A histidine, flanked by a glutamate and an arginine along one strand, marked the site addressed on this acyl-CoA thioesterase from the FCB group of bacteria. The binder was a 75-residue minibinder. All structures and binding effects described here were predicted by a model, and none is an experimental finding.

Target sequence: MRQGESRFRVRYVESDQMGVVHHSNYIIWFEQGRTDYMREIGVDYADVEREGIFLPVAELHIRYGAPARYGDEVRVLTRVERVQSRAVTFAYEVFRADSDELLASGYTRLVAMDASGVARRLPDSIIARFADVAHAPAS

Starting binder sequence: HLTGYEIYLRRWDTEVEVRGSHPGVIEALIRHDLDTGIAKLRLDFPDDTVILATVDPAQRLRIRQVRKADVTPDD

Backbone model:
């Protein structure tokens, strides 16, 4: 299965007084990783929006392992777990870059909607792009 | 060490943001029912404590603490 990689240096503002990254920042990392990966596979969000489709997050899951800390560099691995006619699910793994320790994992399910908030089919070309990477064998 | 949580719903988009201290949180699940606008949060802890929260479109927040065994399919 094809995947993307994004790297972030943990910033002081993302940390609590003990240097531990607040759990909400992992969600931001998921979003950035998803955005980077979509661009890499040729699913430009602007093209989707040009067809009047928006991709709100309907479900988000995070399992926390070890905490990220101020000064860490993290690697966010993103893949398409599954694509459906009206939805796409991305899966994520967050590693501490220097040790490959798994810090967190999870998924987001995005539902295609029009501007009025009604669920819509993803364009067939977009479904095909997601399906190509979701079914790709690990190399 | 459960200290506190900030949960809010951005009213005109579909993202749900959860803020809080999470020493001991081992799993989080957030679901946003896009038809009703209701968001649900589940936080699991190692001692089988589960925090369940619901935020509705009027930003009313309801929080329950339950045992993992007591979580129902509607949670």
């Amino acid at each position: 299965m094809r995947q993307g990689e994004s790297r972030f240096r943990v910033r002081y503002v993302e940390s609590d007084q003990m240097g531990v990254v607040h759990h909400s920042n992992y969600i931001i990392w998921f979003e950035q990783g998803r955005t980077d990966y979509m661009r890499e596979i040729g699913v430009d969000y602007a093209d989707v929006e040009r067809e009047g489709i928006f991709l709100p997050v309907a479900e988000l899951h995070i399992r926390y392992g070890a905490p990220a800390r101020y000064g860490d560099e993290v690697r966010v691995l993103t893949r398409v777990e599954r694509v459906q006619s009206r939805a796409v699910t991305f899966a994520y793994e967050v590693f501490r870059a220097d040790s490959d320790e798994l810090l967190a994992s999870g998924y987001t399910r995005l539902v295609a909607m029009d501007a009025s908030g009604v669920a819509r089919r993803l364009p067939d070309s977009i479904i095909a792009r997601f399906a190509d990477v979701a079914h790709a064998p690990a190399s | 060490h459960l200290t506190g949580y900030e949960i809010y719903l951005r009213r005109w988009d579909t993202e749900v943001e959860v803020r809080g201290s999470h020493p001991g949180v081992i799993e989080a699940l957030i679901r946003h029912d896009l038809d009703t606008g209701i968001a649900k949060l589940r936080l699991d802890f190692p001692d089988d404590t589960v925090i369940l929260a619901t935020v509705d479109p009027a930003q009313r927040l309801r929080i329950r603490q339950v045992r993992k065994a007591d979580v129902t399919p509607d949670d």

At the start, the binder's first strand, from Ile26 to His32, was paired through backbone hydrogen bonds with the target's stretch from Ala58 to Tyr64. Edits were tested in rounds, each against the best binder so far, called the working design.

In round 1, applying Val25Ala to the binder left predicted binding about flat. The loop valine had rested against the target's Tyr64, whereas alanine only grazed Tyr64 and His23. The pose shifted and binder Ala28 met Tyr64, which may have offset the loss. The edit was not kept.

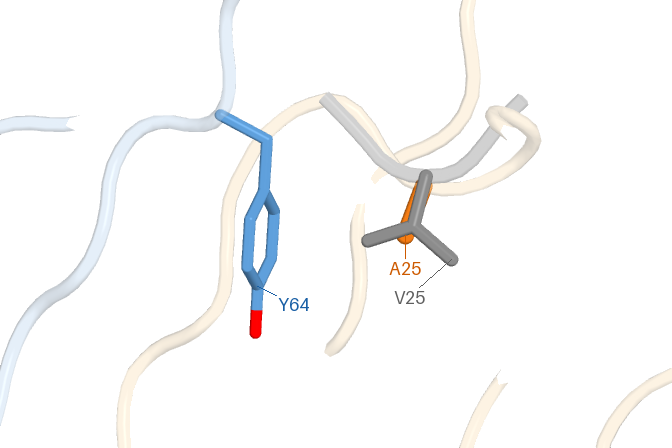
Val25Ala beside target Tyr64, with the old side chain in gray, the new one in orange and target residues in blue. The close-ups each come from a single predicted structure, whose polar contacts are dashed; the text counts only contacts that most of the models share.

In round 2, the model indicated that Glu27Tyr with Leu34Val likely diminished binding greatly. No reliable pose was obtained. Binder Glu27 had made a hydrogen bond to the target's His61 and a salt bridge with Arg63, while Leu34, in a loop, had touched Ala58, Val111 and Met113. Tyrosine could not supply the charge and valine had less reach, but their effects were not separated.

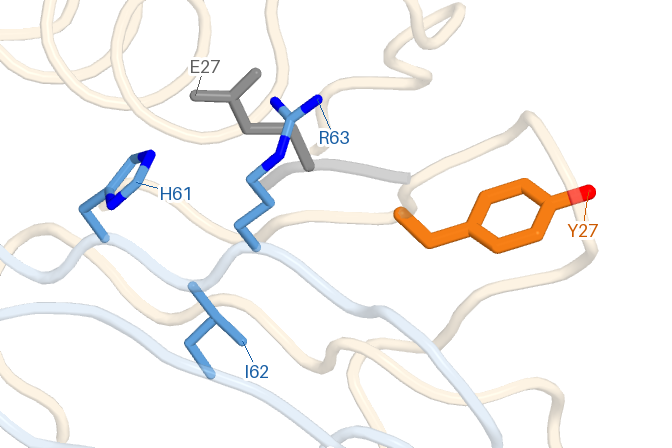
Glu27Tyr laid onto the earlier pose, with target His61, Ile62 and Arg63.

With Ala28Gln in round 3, predicted affinity decreased sharply. The model could no longer place the binder with confidence. Binder Ala28 had been bonded through its backbone to the target's Ile62, in the middle of the paired strands, where a long polar side chain was probably hard to accommodate.

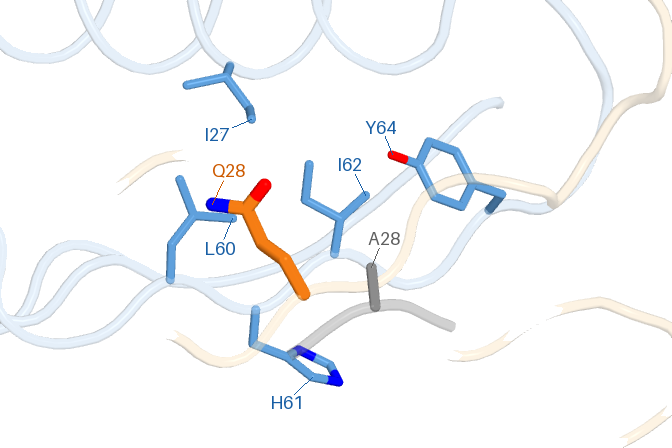
Ala28Gln laid onto the earlier pose, with target Ile27, Leu60, Ile62 and Tyr64.

Within the binder, the Glu15Asp and Glu27Ile edits of round 4 greatly decreased modelled affinity. Again the pose was uncertain. Glu15, in the first helix, had only brushed the target's Glu31, so the likelier cause was isoleucine's inability to make the polar bonds to His61 and Arg63.

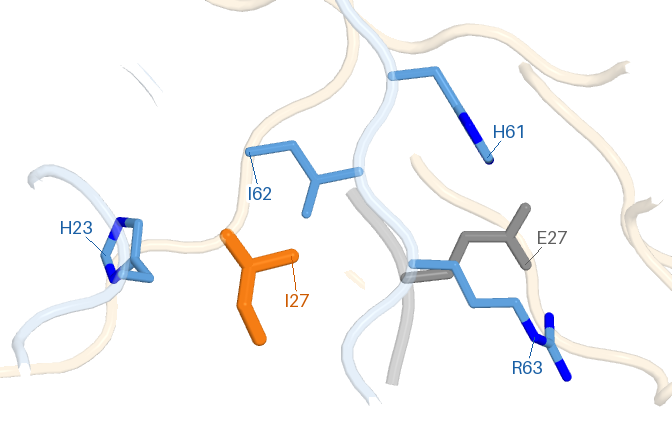
Glu27Ile laid onto the earlier pose, with target His61, Ile62 and Arg63.

In round 5, the predicted affinity of the Thr14Trp variant came out about even with the working design. The helix threonine had lain against the target's Pro56 and hydrogen-bonded to the backbone of Val57, while tryptophan merely skimmed Val57. Those contacts appeared dispensable, and the starting binder remained the working design.

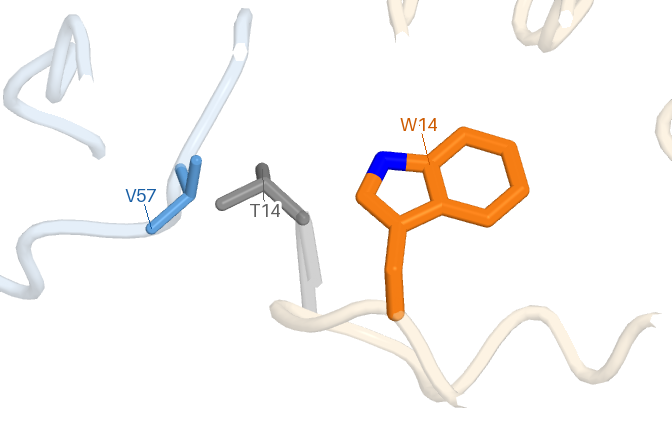
Thr14Trp near target Val57, with the old binder laid onto the new pose.

The round 6 binder, with Ala28Val and Arg31Gln, was a comparable predicted hit and was not adopted. Val28 preserved the backbone bond to the target's Ile62, suggesting that a compact, strand-favoring residue fitted where glutamine had not. Gln31 still touched the target's Glu59 without the salt bridge, and binder Val25 left Tyr64, at no evident net cost.

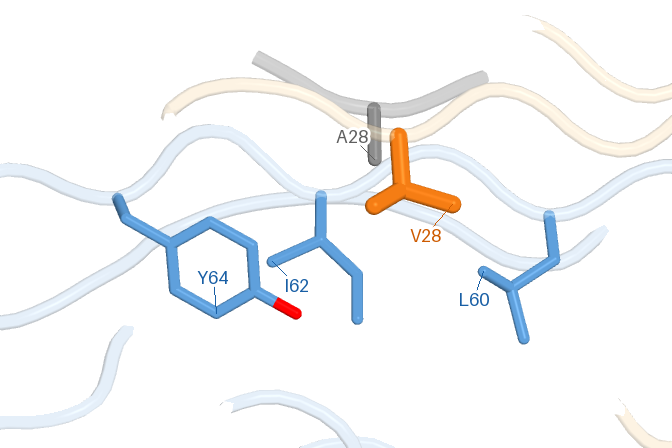
Ala28Val with target Leu60, Ile62 and Tyr64.

When Gly4Pro was applied in round 7, predicted binding went up by a large margin. Neither residue made a steady contact with the target, but the pose shifted and binder Leu43 reached the target's His23. Proline restricts the backbone and suits the beginning of a helix, so it may have steadied the first helix; the contacts alone did not explain the gain. This variant became the working design.

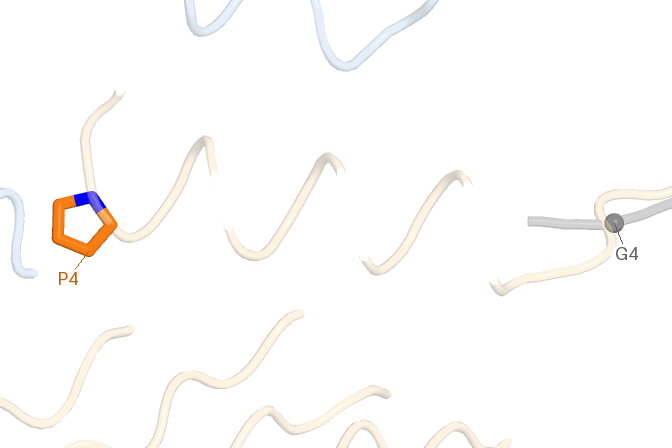
Gly4Pro, with the old binder laid onto the new pose and no target residue close enough to be drawn.

According to the model, Val25Gln with Leu29Tyr likely weakened binding severely in round 8. No dependable pose emerged. In the working design, Val25 had touched the target's His23 and Tyr64, and strand residue Leu29 had lain across Glu59 and His61. Both replacements were larger and more polar, and either could have disturbed the fit.

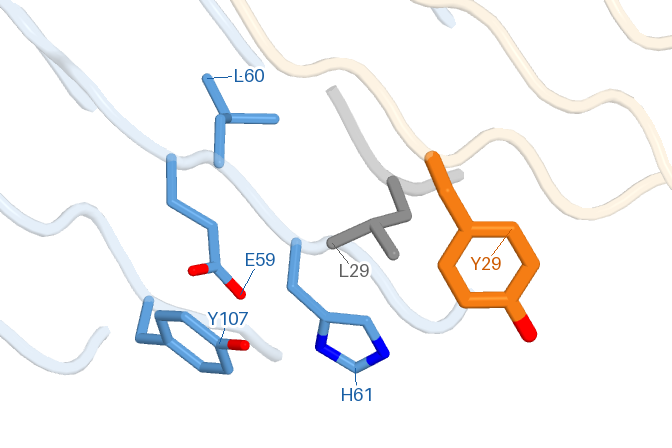
Leu29Tyr laid onto the earlier pose, with target Glu59, Leu60, His61 and Tyr107.

When Val25Ala was repeated in round 9, now alongside Pro4, expected affinity fell steeply. Alanine retained the target's Tyr64 but lost His23. As the pose shifted, binder Leu43 also left His23 and Leu9 left Ser24, although Arg10 gained a salt bridge with the target's Glu31. The contrast with round 1 suggested that the value of this side chain depended on the surrounding pose.

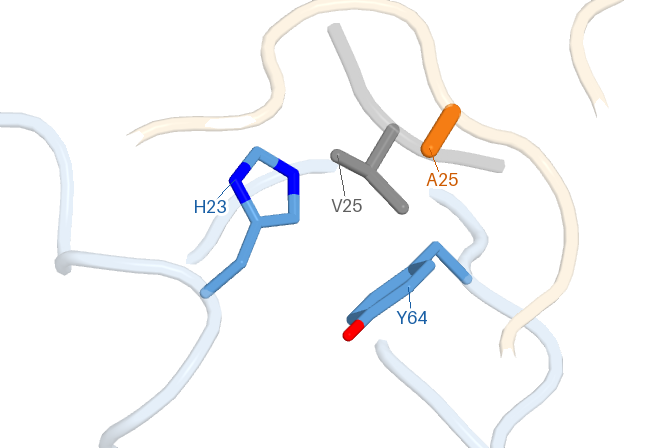
Val25Ala with target His23 and Tyr64.

In round 10, the Arg19Leu and His32Tyr edits increased the binder's predicted affinity. Arg19, in the first helix, had made no lasting contact. Leucine settled against the target's His23, Ser24 and Ile27, and its backbone hydrogen-bonded to His23. Tyr32 kept the histidine's contacts with Ala58.

In the shifted pose, binder Pro4 reached the target's Ser116 and Gly117 and Tyr5 reached Phe54, while the salt bridge between Arg31 and Glu59 was among the losses. Nonpolar packing by leucine was a plausible source of the gain, though neither edit was tested alone. Both were carried forward.

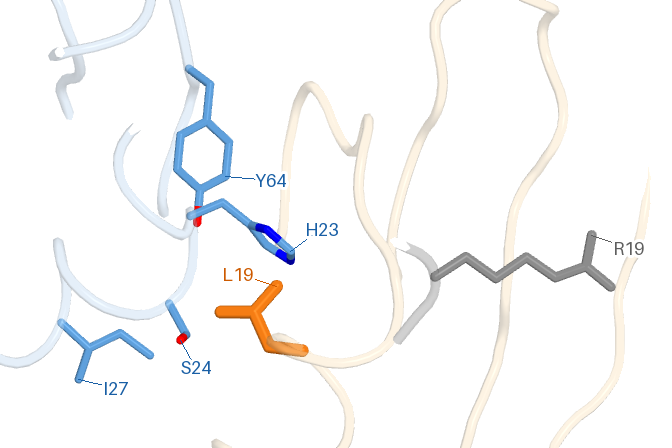
Arg19Leu with target His23, Ser24 and Ile27, the old binder laid onto the new pose.

Set against this working design, the round 11 variant with Glu27Leu and Tyr32Phe came out far behind in predicted affinity. Leu27 still touched the target's His61 and Arg63 but made neither the hydrogen bond nor the salt bridge, and binder Leu19 and His22 lost their backbone bonds to His23. Phe32 held Ala58 and added Val57. Suspicion thus fell on the missing glutamate, as in rounds 2 and 4, although it was never replaced alone.

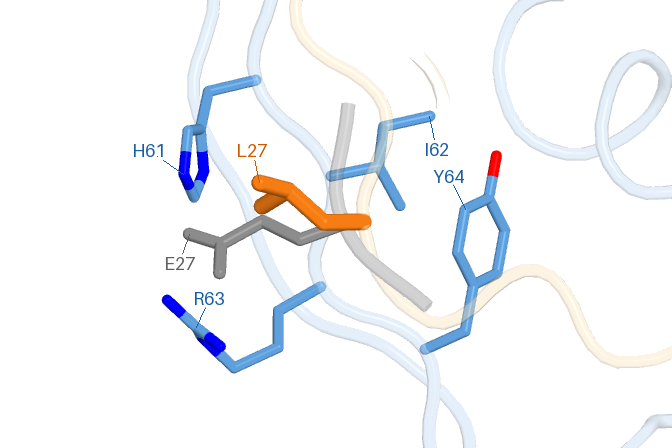
Glu27Leu with target His61, Ile62, Arg63 and Tyr64.

The binder with Pro23Gln and Tyr32Val, in round 12, was a weaker predicted hit. Loop residue Pro23 had scarcely met the target's His23; glutamine hydrogen-bonded to Asp16, and Val32 maintained the contacts with Ala58. However, the pose moved, taking binder Pro4 away from Ser116 and Gly117, and Tyr5 from Phe54 to the target's Ile27. That rearrangement may have outweighed the new bond.

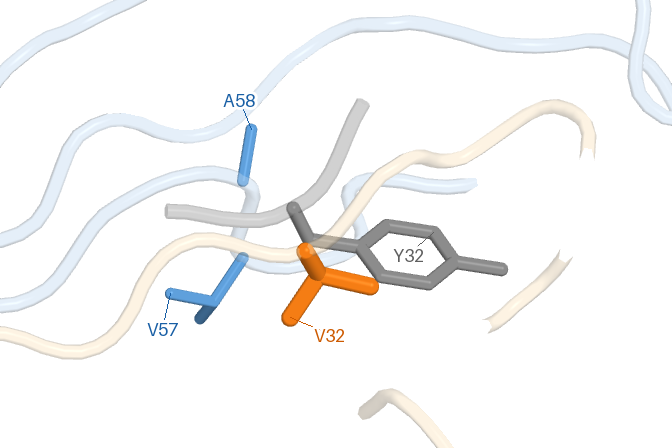
Tyr32Val with target Val57 and Ala58.

With Leu29Ser and Leu34Pro applied in round 13, computed binding stayed roughly level. Serine kept the target's His61 but not Glu59, and proline gave up the leucine's contact with Val111. Elsewhere, binder Tyr5 engaged Ala115 and Trp12 met Ala58, while Tyr8 left Val57. Neither leucine seemed essential, but the pair was not retained.

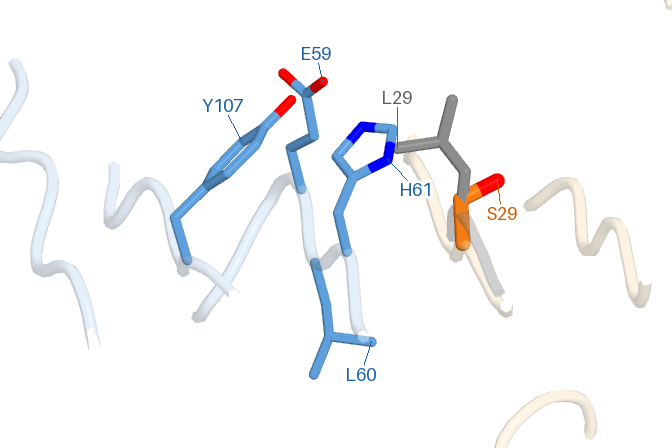
Leu29Ser with target Glu59, Leu60, His61 and Tyr107.

In round 14, the model suggested that Tyr8Phe with Val25Ala likely enhanced binding. Phe8, in the first helix, stayed against the target's Pro56 but lost the tyrosine's contact and hydrogen bond with Val57. Ala25 exchanged packing against His23 and Tyr64 for a backbone hydrogen bond to His23, while binder Leu19 lost its own bond to His23 and its contact with Ile27.

Binder Tyr5 gained packing and a backbone bond with Ala115, and Trp12 reached Ala58, but these had also appeared in round 13 without a net benefit. Since Val25Ala alone had not helped in earlier designs, the gain may have depended on Phe8 or on the changed pose. Both edits entered the working design.

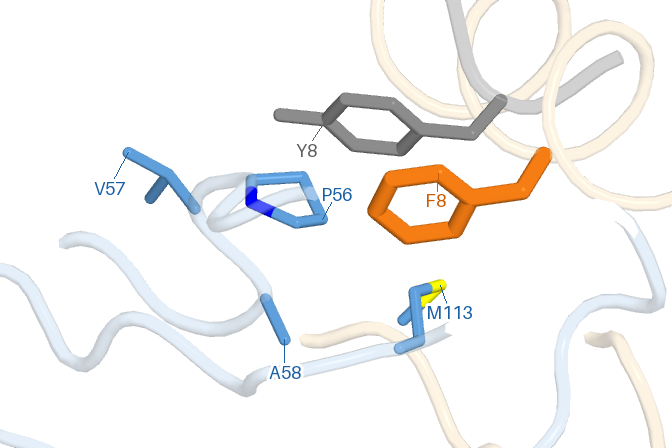
Tyr8Phe with target Pro56, Val57, Ala58 and Met113.

On introducing Tyr5Met and Arg31His in round 15, predicted affinity dropped heavily. Binder Tyr5 had spanned the target's Phe54, Pro56, Met113 and Ala115. Methionine lay instead by Val57 and Ala58, and His31 only grazed Ala58 and Glu59. The pose shifted, with binder Pro4 leaving Ser116 and Phe8 leaving Pro56, consistent with the loss of an aromatic anchor for the helix.

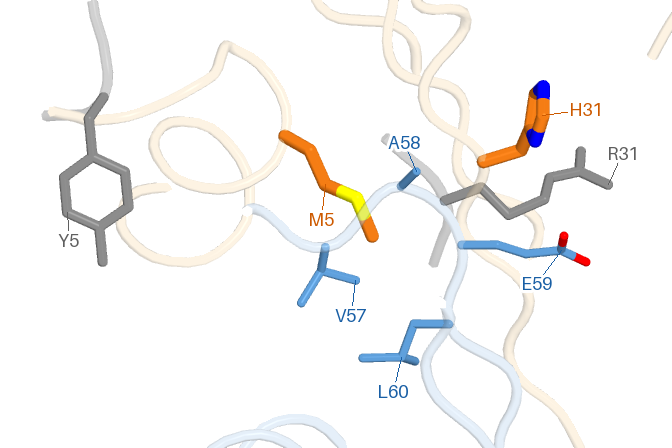
Tyr5Met and Arg31His with target Val57, Ala58, Glu59 and Leu60, the old binder laid onto the new pose.

In round 16, the Tyr5Asn and Arg31Glu edits strongly reduced modelled affinity. Asparagine found no stable partner, and binder Trp12 withdrew from the target's Val57, Ala58 and Glu59. Glu31 of the binder also placed a negative charge close to Glu59. Both lost nonpolar packing and charge repulsion could have contributed.

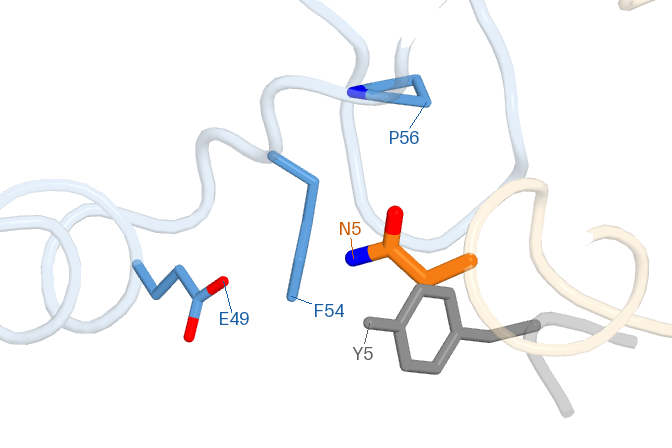
Tyr5Asn with target Glu49, Phe54 and Pro56, the old binder laid onto the new pose.

The best design overall was that of round 14, carrying Gly4Pro, Tyr8Phe, Arg19Leu, Val25Ala and His32Tyr. It was predicted to bind far better than the starting binder, with a confidently modelled interface.

Final binder sequence: HLTPYEIFLRRWDTEVEVLGSHPGAIEALIRYDLDTGIAKLRLDFPDDTVILATVDPAQRLRIRQVRKADVTPDD

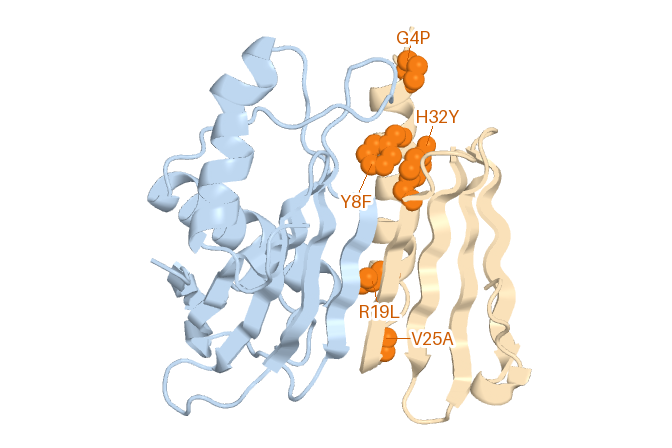
The final complex, with the target in pale blue, the binder in pale orange and side chains that differ from the start as orange spheres.

For this target, the predictions favored a binder strand paired through positions 26, 28, 30 and 32 with the target's Tyr64, Ile62, Leu60 and Ala58. Along it, they favored glutamate at 27, facing His61 and Arg63, and a compact residue such as alanine or valine at 28. The salt bridge from position 31 and the leucines at 29 and 34 appeared dispensable.

In the binder's first helix, they favored proline at 4 and a largely nonpolar face: Tyr5 against the target's Phe54, Pro56, Met113 and Ala115, Phe8 against Pro56, Trp12 along Val57 to Leu60, Val16 against Ile27, and Leu19 by His23 and Ser24. The preference for valine or alanine at 25 depended on the rest of the design. The predictions argued against glutamine at 28 and, less certainly because the edits came in pairs, against uncharged replacements for Glu27, nonaromatic residues at 5, larger polar residues at 25 together with 29, and a negative charge beside the target's Glu59.